Designing a minibinder against ADP-ribosylation factor 6

Target, ADP-ribosylation factor 6: MGKMFSKIFGNKEMRILMRGLDAAGKTTILYKLKLGQSVTTIPTVGFNVETVTYKNVKFNVWDVGGQDKIRPLWRHYYTGTQGLIFVVDCPDRDRIDEARQELHRIINDREMRDAIILIFANKQDLPDAMKPHEIQEKLGLTRIRDRNWYVQPSCAASGDGLYEGLTWLTSNYKS

Starting binder: MNVEDVTQVLVRILRKYNVEVSEELIEEFRQIFEVFKDQLSILIFEFIDKQGRTIIVEVEIHPQ

In silico complex, binder last:
Amino acid sequence: MGKMFSKIFGNKEMRILMRGLDAAGKTTILYKLKLGQSVTTIPTVGFNVETVTYKNVKFNVWDVGGQDKIRPLWRHYYTGTQGLIFVVDCPDRDRIDEARQELHRIINDREMRDAIILIFANKQDLPDAMKPHEIQEKLGLTRIRDRNWYVQPSCAASGDGLYEGLTWLTSNYKS
Amino acid sequence: MNVEDVTQVLVRILRKYNVEVSEELIEEFRQIFEVFKDQLSILIFEFIDKQGRTIIVEVEIHPQ
Repeated sequence: MGKMFSKIFGNKEMRILMRGLDAAGKTTILYKLKLGQSVTTIPTVGFNVETVTYKNVKFNVWDVGGQDKIRPLWRHYYTGTQGLIFVVDCPDRDRIDEARQELHRIINDREMRDAIILIFANKQDLPDAMKPHEIQEKLGLTRIRDRNWYVQPSCAASGDGLYEGLTWLTSNYKS
Repeated sequence: MNVEDVTQVLVRILRKYNVEVSEELIEEFRQIFEVFKDQLSILIFEFIDKQGRTIIVEVEIHPQ
């Protein structure tokens, strides 16, 4: 997987948000990827409470506190985003409605209106996995006519489908 | 980069700041770090702790 990302994105400057639900459904994971360039640090919306360095990896921790302070940070993360990668755990039928609600909350944000949408319908190797057509329906994608979206069947463990999905993303985003 | 070590550093940070960390979430961290271990990357994670506080973790990966 790591070599596949490097091969596809190489020197390209692309802002990608990658999103999935955690097991409890209470933690929102937001990724903003900038490949191959220096980037502006996160704007201060609270206090940097800790910096941890482990070898070649640096962790910067901010305690933002209340919800009112998070809005400028969300705008910073969304602004300039060209592609959204949304990963669905296709065997998990119990949480697909929660995934739909989160997906629509993200894509309906003003700052995300120009982003193309890649859905990885993941874990297709498992017998209970919802098929791509079923994911498309349950996520409400068929009602979205003004956005460029695509559902890619995948198995992240084997890498099946990842190259194809990422190729669609790099071929269709607006710079 | 040792993906397991980096994952455990992130997990320790999250637990210190009262973020619930499930085994499923830990496995997602391993997969994310495996993807980016050899790339110059900035990964940004947003977490909501048990008290509703927002914790942001920015992870800078500088490959050798």

Read every binding effect here as a prediction, since structures and outcomes alike are computed rather than measured.

In the starting model, the binder's second strand pairs backbone to backbone with the target strand running from K58 to G65, ending near a target helix that carries I70, W74 and Y77. The binder's first helix lies over target V52, Y54, F59 and V61, while its second helix and first strand meet the region around target Y31. Edits always refer to the binder, and each is made on the current lead, initially the starting design.

1. The E46K variant's affinity probably sinks far below the current lead's. Binder E46, on the first strand, rests against target W74, whereas the lysine design yields no reliable model of the complex. Reversing the charge may be unwelcome here, but there are no new contacts to confirm it.

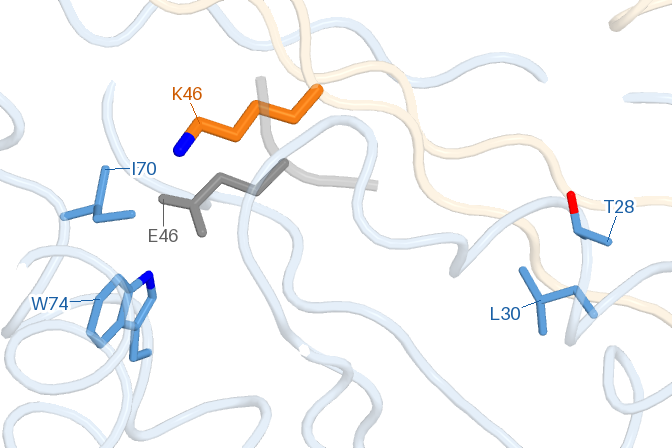
E46K near target L30, I70 and W74, with the old side chain gray, the new one orange and target residues blue. Dashes in these pictures mark polar contacts in a single prediction; only those that persist from model to model count as bonds in the text.

2. Now, when it comes to T54F, predicted binding gets better. On the binder's second strand, threonine makes backbone hydrogen bonds to target V64 and G65 and touches V64 and I70. Phenylalanine keeps those bonds and lies against target G66, Q67, I70 and W74. Its broad ring likely covers nonpolar surface that threonine cannot reach. This design becomes the current lead.

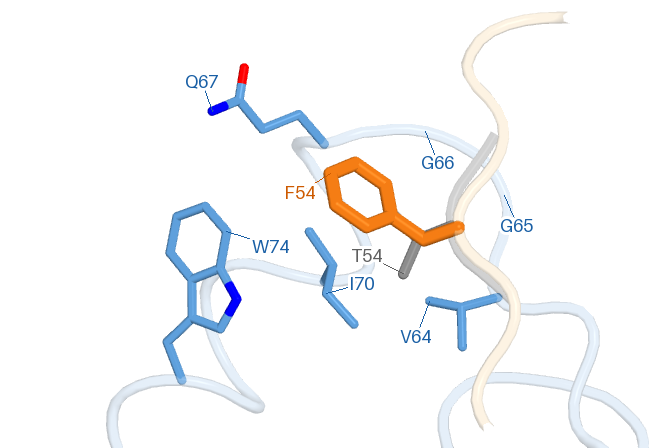
T54F with target V64, G65, G66, Q67, I70 and W74.

3. The outcome of F45H/E46K is a large predicted loss of binding. In the lead's first strand, F45 only grazes target I29, and E46 hydrogen-bonds to target W74. The variant cannot be placed dependably on the target. E46K had the same effect alone, so we learn little about histidine.

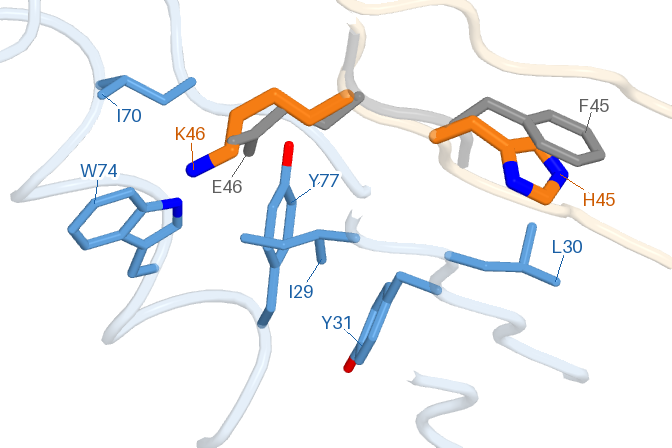
F45H/E46K, overlaid on the earlier design's pose, near target I29, Y31 and W74.

4. The E24Q variant's affinity probably stays level with the current lead's. Binder E24, on the second helix, touches target A23 and forms a salt bridge with K123, but also sits near the negative D89. Neutral glutamine hydrogen-bonds to D89 instead. Losing an attraction and relieving a repulsion plausibly cancel. The lead keeps E24.

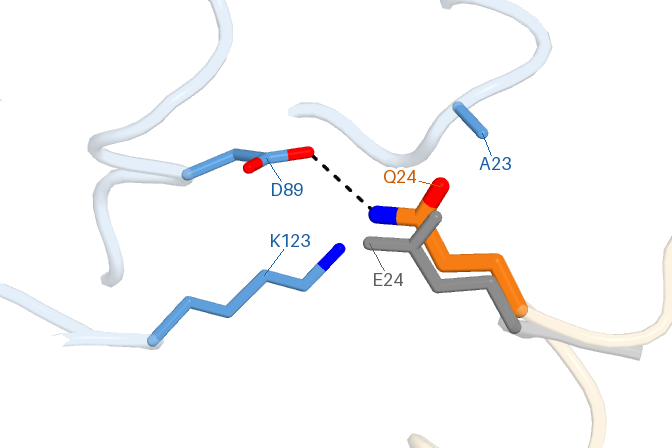
E24Q with target A23, D89 and K123.

5. With I13E/I55L, predicted binding gets worse. Binder I13, on the first helix, nestles against target V52, F59 and V61. Glutamate retains only V52 and brings its charge close to target E50. On the second strand, leucine touches target D63 just as isoleucine did. Putting an acid on a greasy patch is the likelier cost, though the pair does not isolate it.

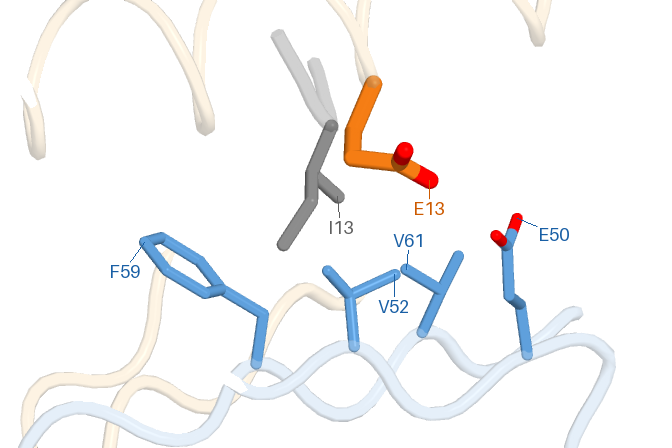
I13E with target E50, V52, F59 and V61.

6. The outcome of E46W is a predicted loss of binding. Tryptophan gives up the glutamate's hydrogen bond to target W74 and spreads across target L30, I70, L73, W74 and Y77, while binder I56 loses touch with I70. More contact is not automatically better. Together with E46K, this suggests that the position suits a hydrogen-bond acceptor, which neither replacement side chain supplies.

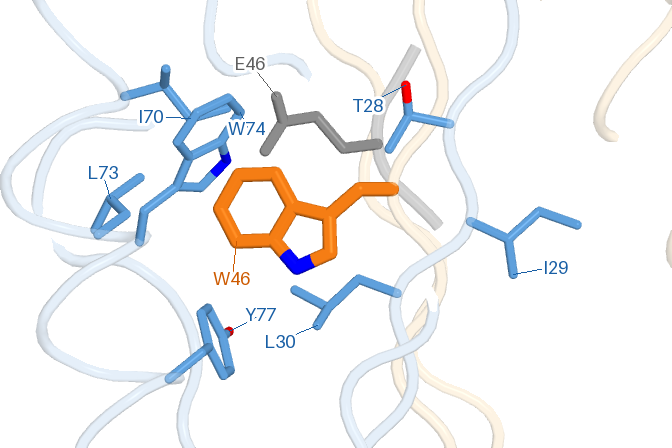
E46W with target L30, I70, L73, W74 and Y77.

7. The F54L/I56M variant's affinity probably falls below the current lead's. Both second-strand residues keep their backbone bonds. Leucine touches target V64 and I70 but misses G66, Q67 and W74. Methionine stays on target W62 while trading V64 and I70 for L73 and Y77. Losing the ring may be responsible, but either edit could contribute.

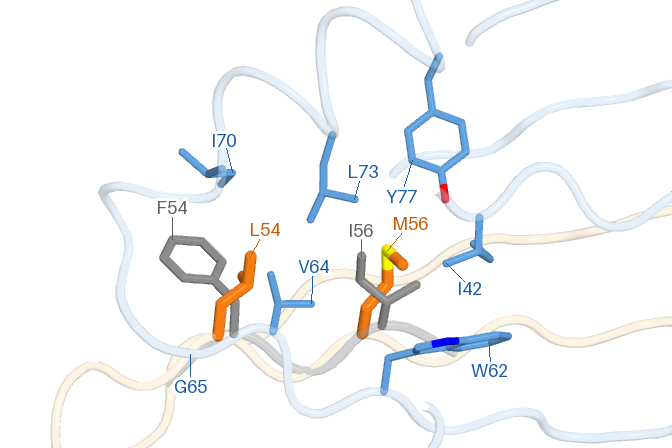
F54L/I56M with target W62, V64, I70, L73 and Y77.

8. When it comes to I55N/V57S, predicted binding gets much worse. In the lead, binder I55 lies against target D63 and binder V57 against target F59; the variant has no convincing bound arrangement. Isoleucine and valine are beta-branched and favor strands, so small polar replacements could weaken both the pairing strand and its packing. Their separate effects are unknown.

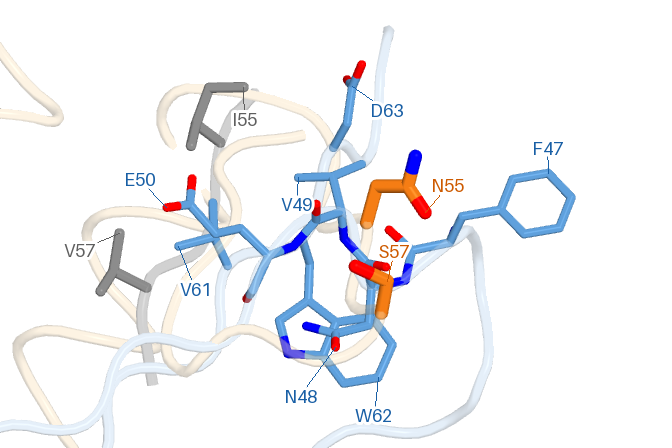
I55N/V57S, overlaid on the earlier design's pose, near target V61, W62 and D63.

9. The outcome of I42Q/F54V is a drop in predicted binding. On the binder's first strand, position 42 moves its contact from target T41 to V39. Valine at 54 preserves the backbone bonds and touches target V64 and Q67, but loses G66, I70 and W74. That fits a need for the larger ring, although the glutamine may share the cost.

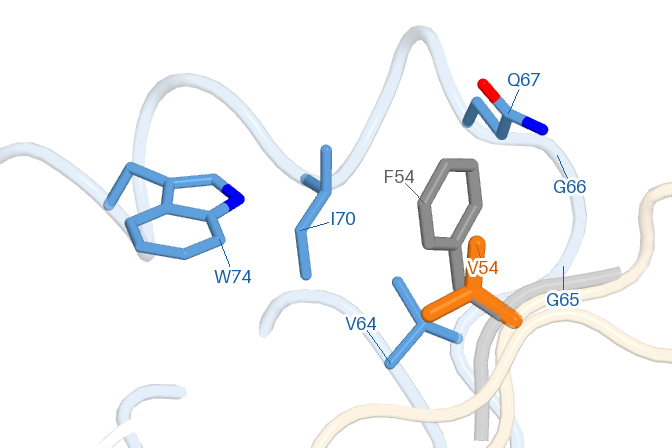
F54V with target V64, Q67, I70 and W74.

10. The E58P variant's affinity probably lands far below the current lead's. Binder E58, midway along the second strand, hydrogen-bonds to target T41 and N60 and also pairs with the N60 backbone. With proline, no trustworthy complex emerges. Proline lacks a backbone NH and fits poorly within a sheet, so it likely disrupts the strand pairing.

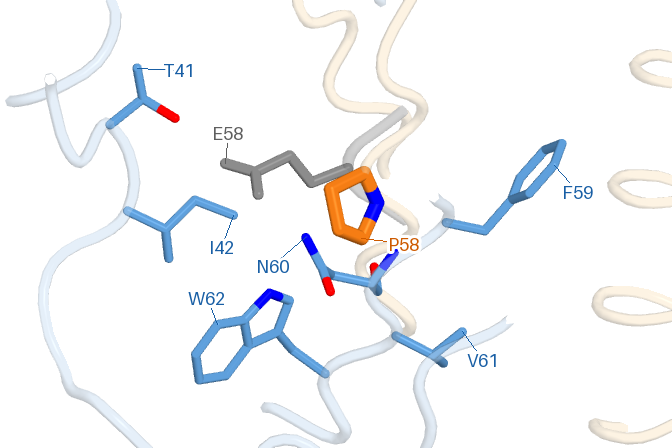
E58P, overlaid on the earlier design's pose, near target T41, N60 and W62.

11. With F54Q, predicted binding gets worse. Glutamine still reaches target Q67 and I70, but loses G66, W74 and the backbone bond to G65. Binder R53 also comes away from G65. Because this edit stands alone, it is cleaner evidence for phenylalanine: a flexible polar chain seems a poor substitute for a flat nonpolar ring.

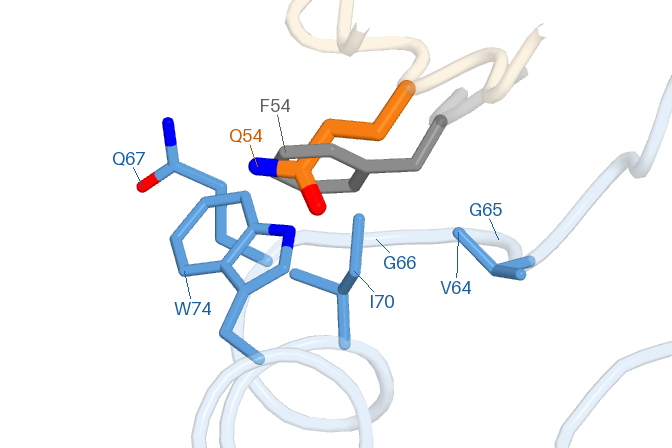
F54Q with target G65, G66, Q67, I70 and W74.

12. The outcome of E58G is a predicted loss of binding. Glycine keeps the backbone pairing with target N60 but has no side chain to hydrogen-bond to T41 or N60. Those missing bonds, and perhaps a floppier strand, could explain the decline. The penalty is milder than proline's, consistent with the pairing surviving here.

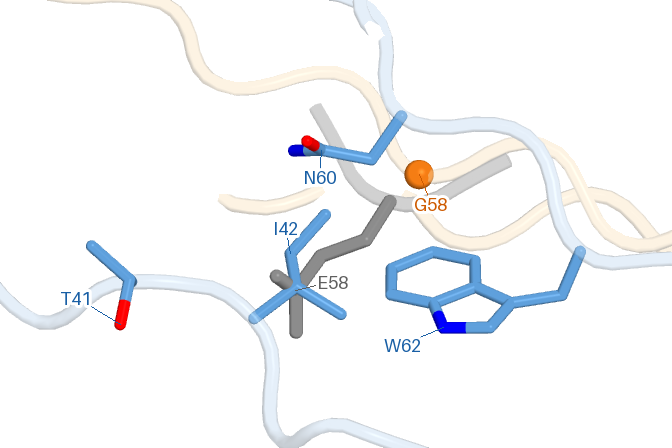
E58G with target T41, I42, N60 and W62.

13. The V9M/Q31W variant's affinity probably rises above the current lead's. On the first helix, methionine touches target Y54 and F59, as valine did. On the second helix, glutamine touched only target A156, while tryptophan also reaches M18 and L162. Covering those nonpolar side chains is an appealing explanation, but neither edit is tested alone. Both are carried forward in the new lead.

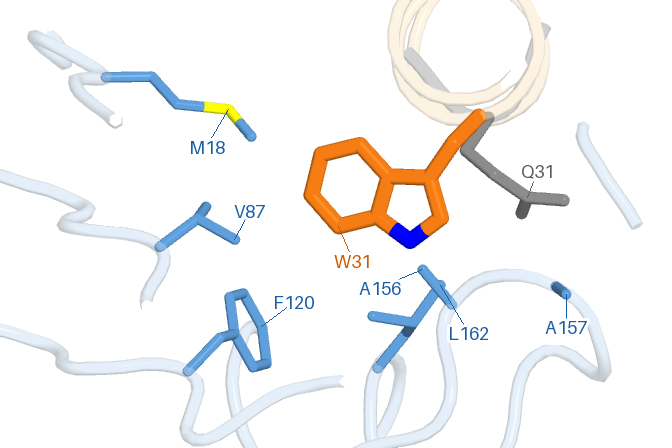
Q31W with target M18, A156 and L162.

14. Now, for E60R, predicted binding gets worse. Near the end of the binder's second strand, glutamate pairs with the backbone of target K58, rests against that residue and hydrogen-bonds to target N60. Arginine retains only the backbone pairing. The lost side-chain contacts, along with a positive charge beside a lysine, probably account for the result.

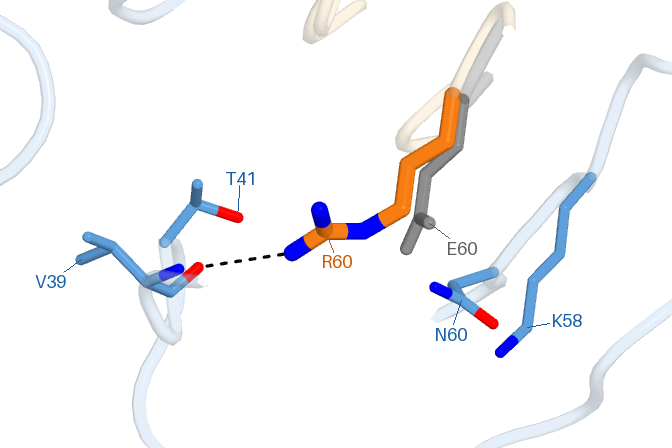
E60R with target T41, K58 and N60.

15. The outcome of F36V is weaker predicted binding. Binder F36, on the second helix, contacts target F9 and Y31, whereas valine reaches only Y31. Elsewhere, binder I13 loses target V61 and binder I32 loses target I29. The small side chain seems unable to span the space between the target's aromatic rings.

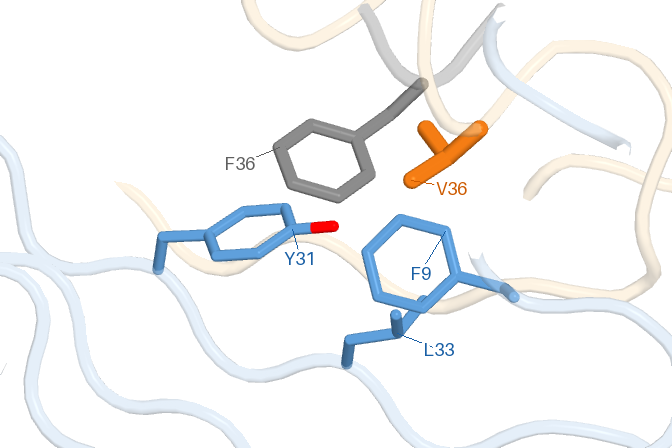
F36V with target F9, Y31 and L33.

16. The R53E variant's affinity probably sinks below the current lead's. On the second strand, arginine forms a salt bridge with target D63 and touches G65. Glutamate stays against G65 and gains a hydrogen bond to the target G66 backbone, but forfeits the salt bridge. The new bond apparently does not make up for the lost charge pairing.

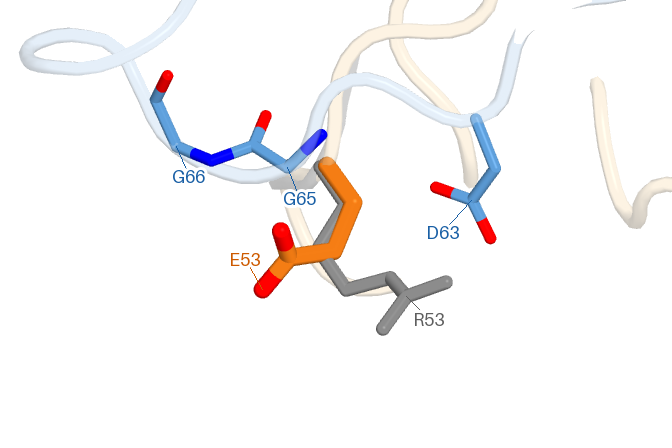
R53E with target D63, G65 and G66.

17. When it comes to L43I, predicted binding gets better. This first-strand residue shifts its contact from target Y31 to L30. Binder E46 gains target I70, while binder V6, I13 and I32 lose some packing. These contacts do not clearly explain the gain, though isoleucine's preference for strands may help. The design becomes the current lead.

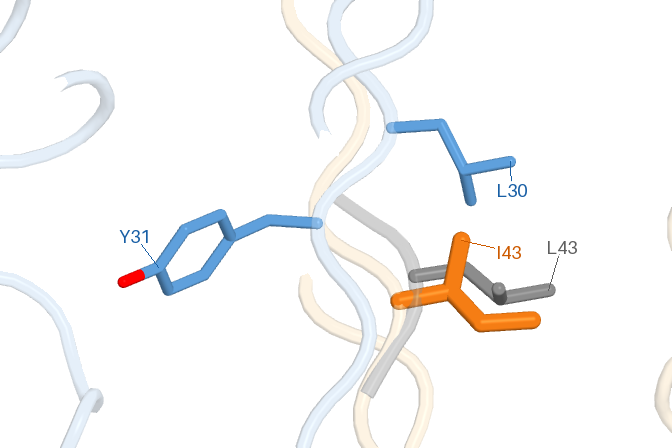
L43I with target L30 and Y31.

18. The outcome of Q39E/F54T is a large predicted loss of binding. In the binder loop after the second helix, glutamate leaves target F9 and K32 to touch K3 and F5, with hydrogen bonds to F5 and S6. Threonine at 54 keeps its backbone bonds but packs only against target V64. Binder E24 also loses its salt bridge to target K123. Undoing T54F very likely hurts, though the share due to Q39E is unknown.

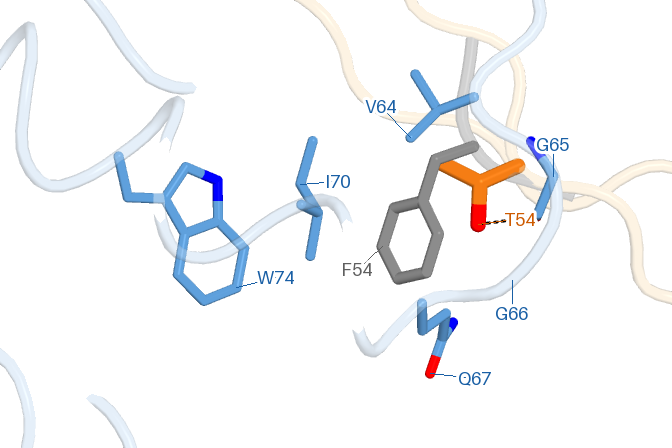
F54T with target V64, G65, G66, Q67, I70 and W74.

19. The E28L variant's affinity probably falls below the current lead's. Binder E28, on the second helix, merely brushes target M18. Leucine settles against M18 and L162, but the binder shifts on the target: its W31 loses M18, and its E24 moves away from both K123 and D89. Leucine may be competing for surface that the tryptophan already covers.

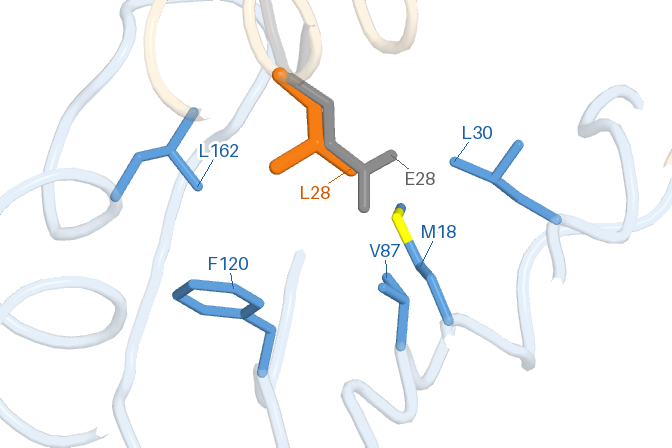
E28L, with the old binder overlaid on the new pose, near target M18 and L162.

The best design overall comes from step 17 and carries V9M/Q31W/L43I/T54F. Its interface is modeled with confidence, and it is predicted to bind far better than the starting design.

Final binder: MNVEDVTQMLVRILRKYNVEVSEELIEEFRWIFEVFKDQLSIIIFEFIDKQGRFIIVEVEIHPQ

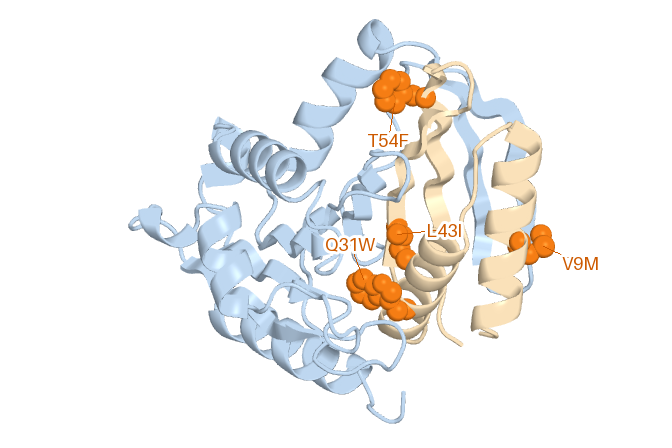
The whole final complex, with the target pale blue, the binder pale orange and side chains that differ from the start as orange spheres.

What does this target want? The predictions favor an intact binder strand paired with the target from K58 to G65. Along it, the best-supported choice is phenylalanine at binder position 54, reaching target I70 and W74; every smaller or nonaromatic residue tried there belongs to a design with weaker predicted binding. They also favor arginine at 53 opposite target D63, and glutamates at 58 and 60 that hydrogen-bond to target N60. Hydrophobic, strand-forming residues at 55 to 57 look suitable, though these were only edited in pairs.

On the binder's first strand, the predictions favor isoleucine at 43 and a hydrogen-bond acceptor, glutamate, at 46. On its helices, they favor a large aromatic at 36 and, less certainly, a hydrophobe at 13 against target V52 and F59. Methionine at 9 and tryptophan at 31 are supported as a pair, with the tryptophan covering target M18 and L162. Position 24 accepts glutamate or glutamine.

The predictions argue against proline or glycine at 58, charge reversals at 46, 53 and 60, and added hydrophobic surface at 28 or 46, where new packing comes at the expense of existing interactions.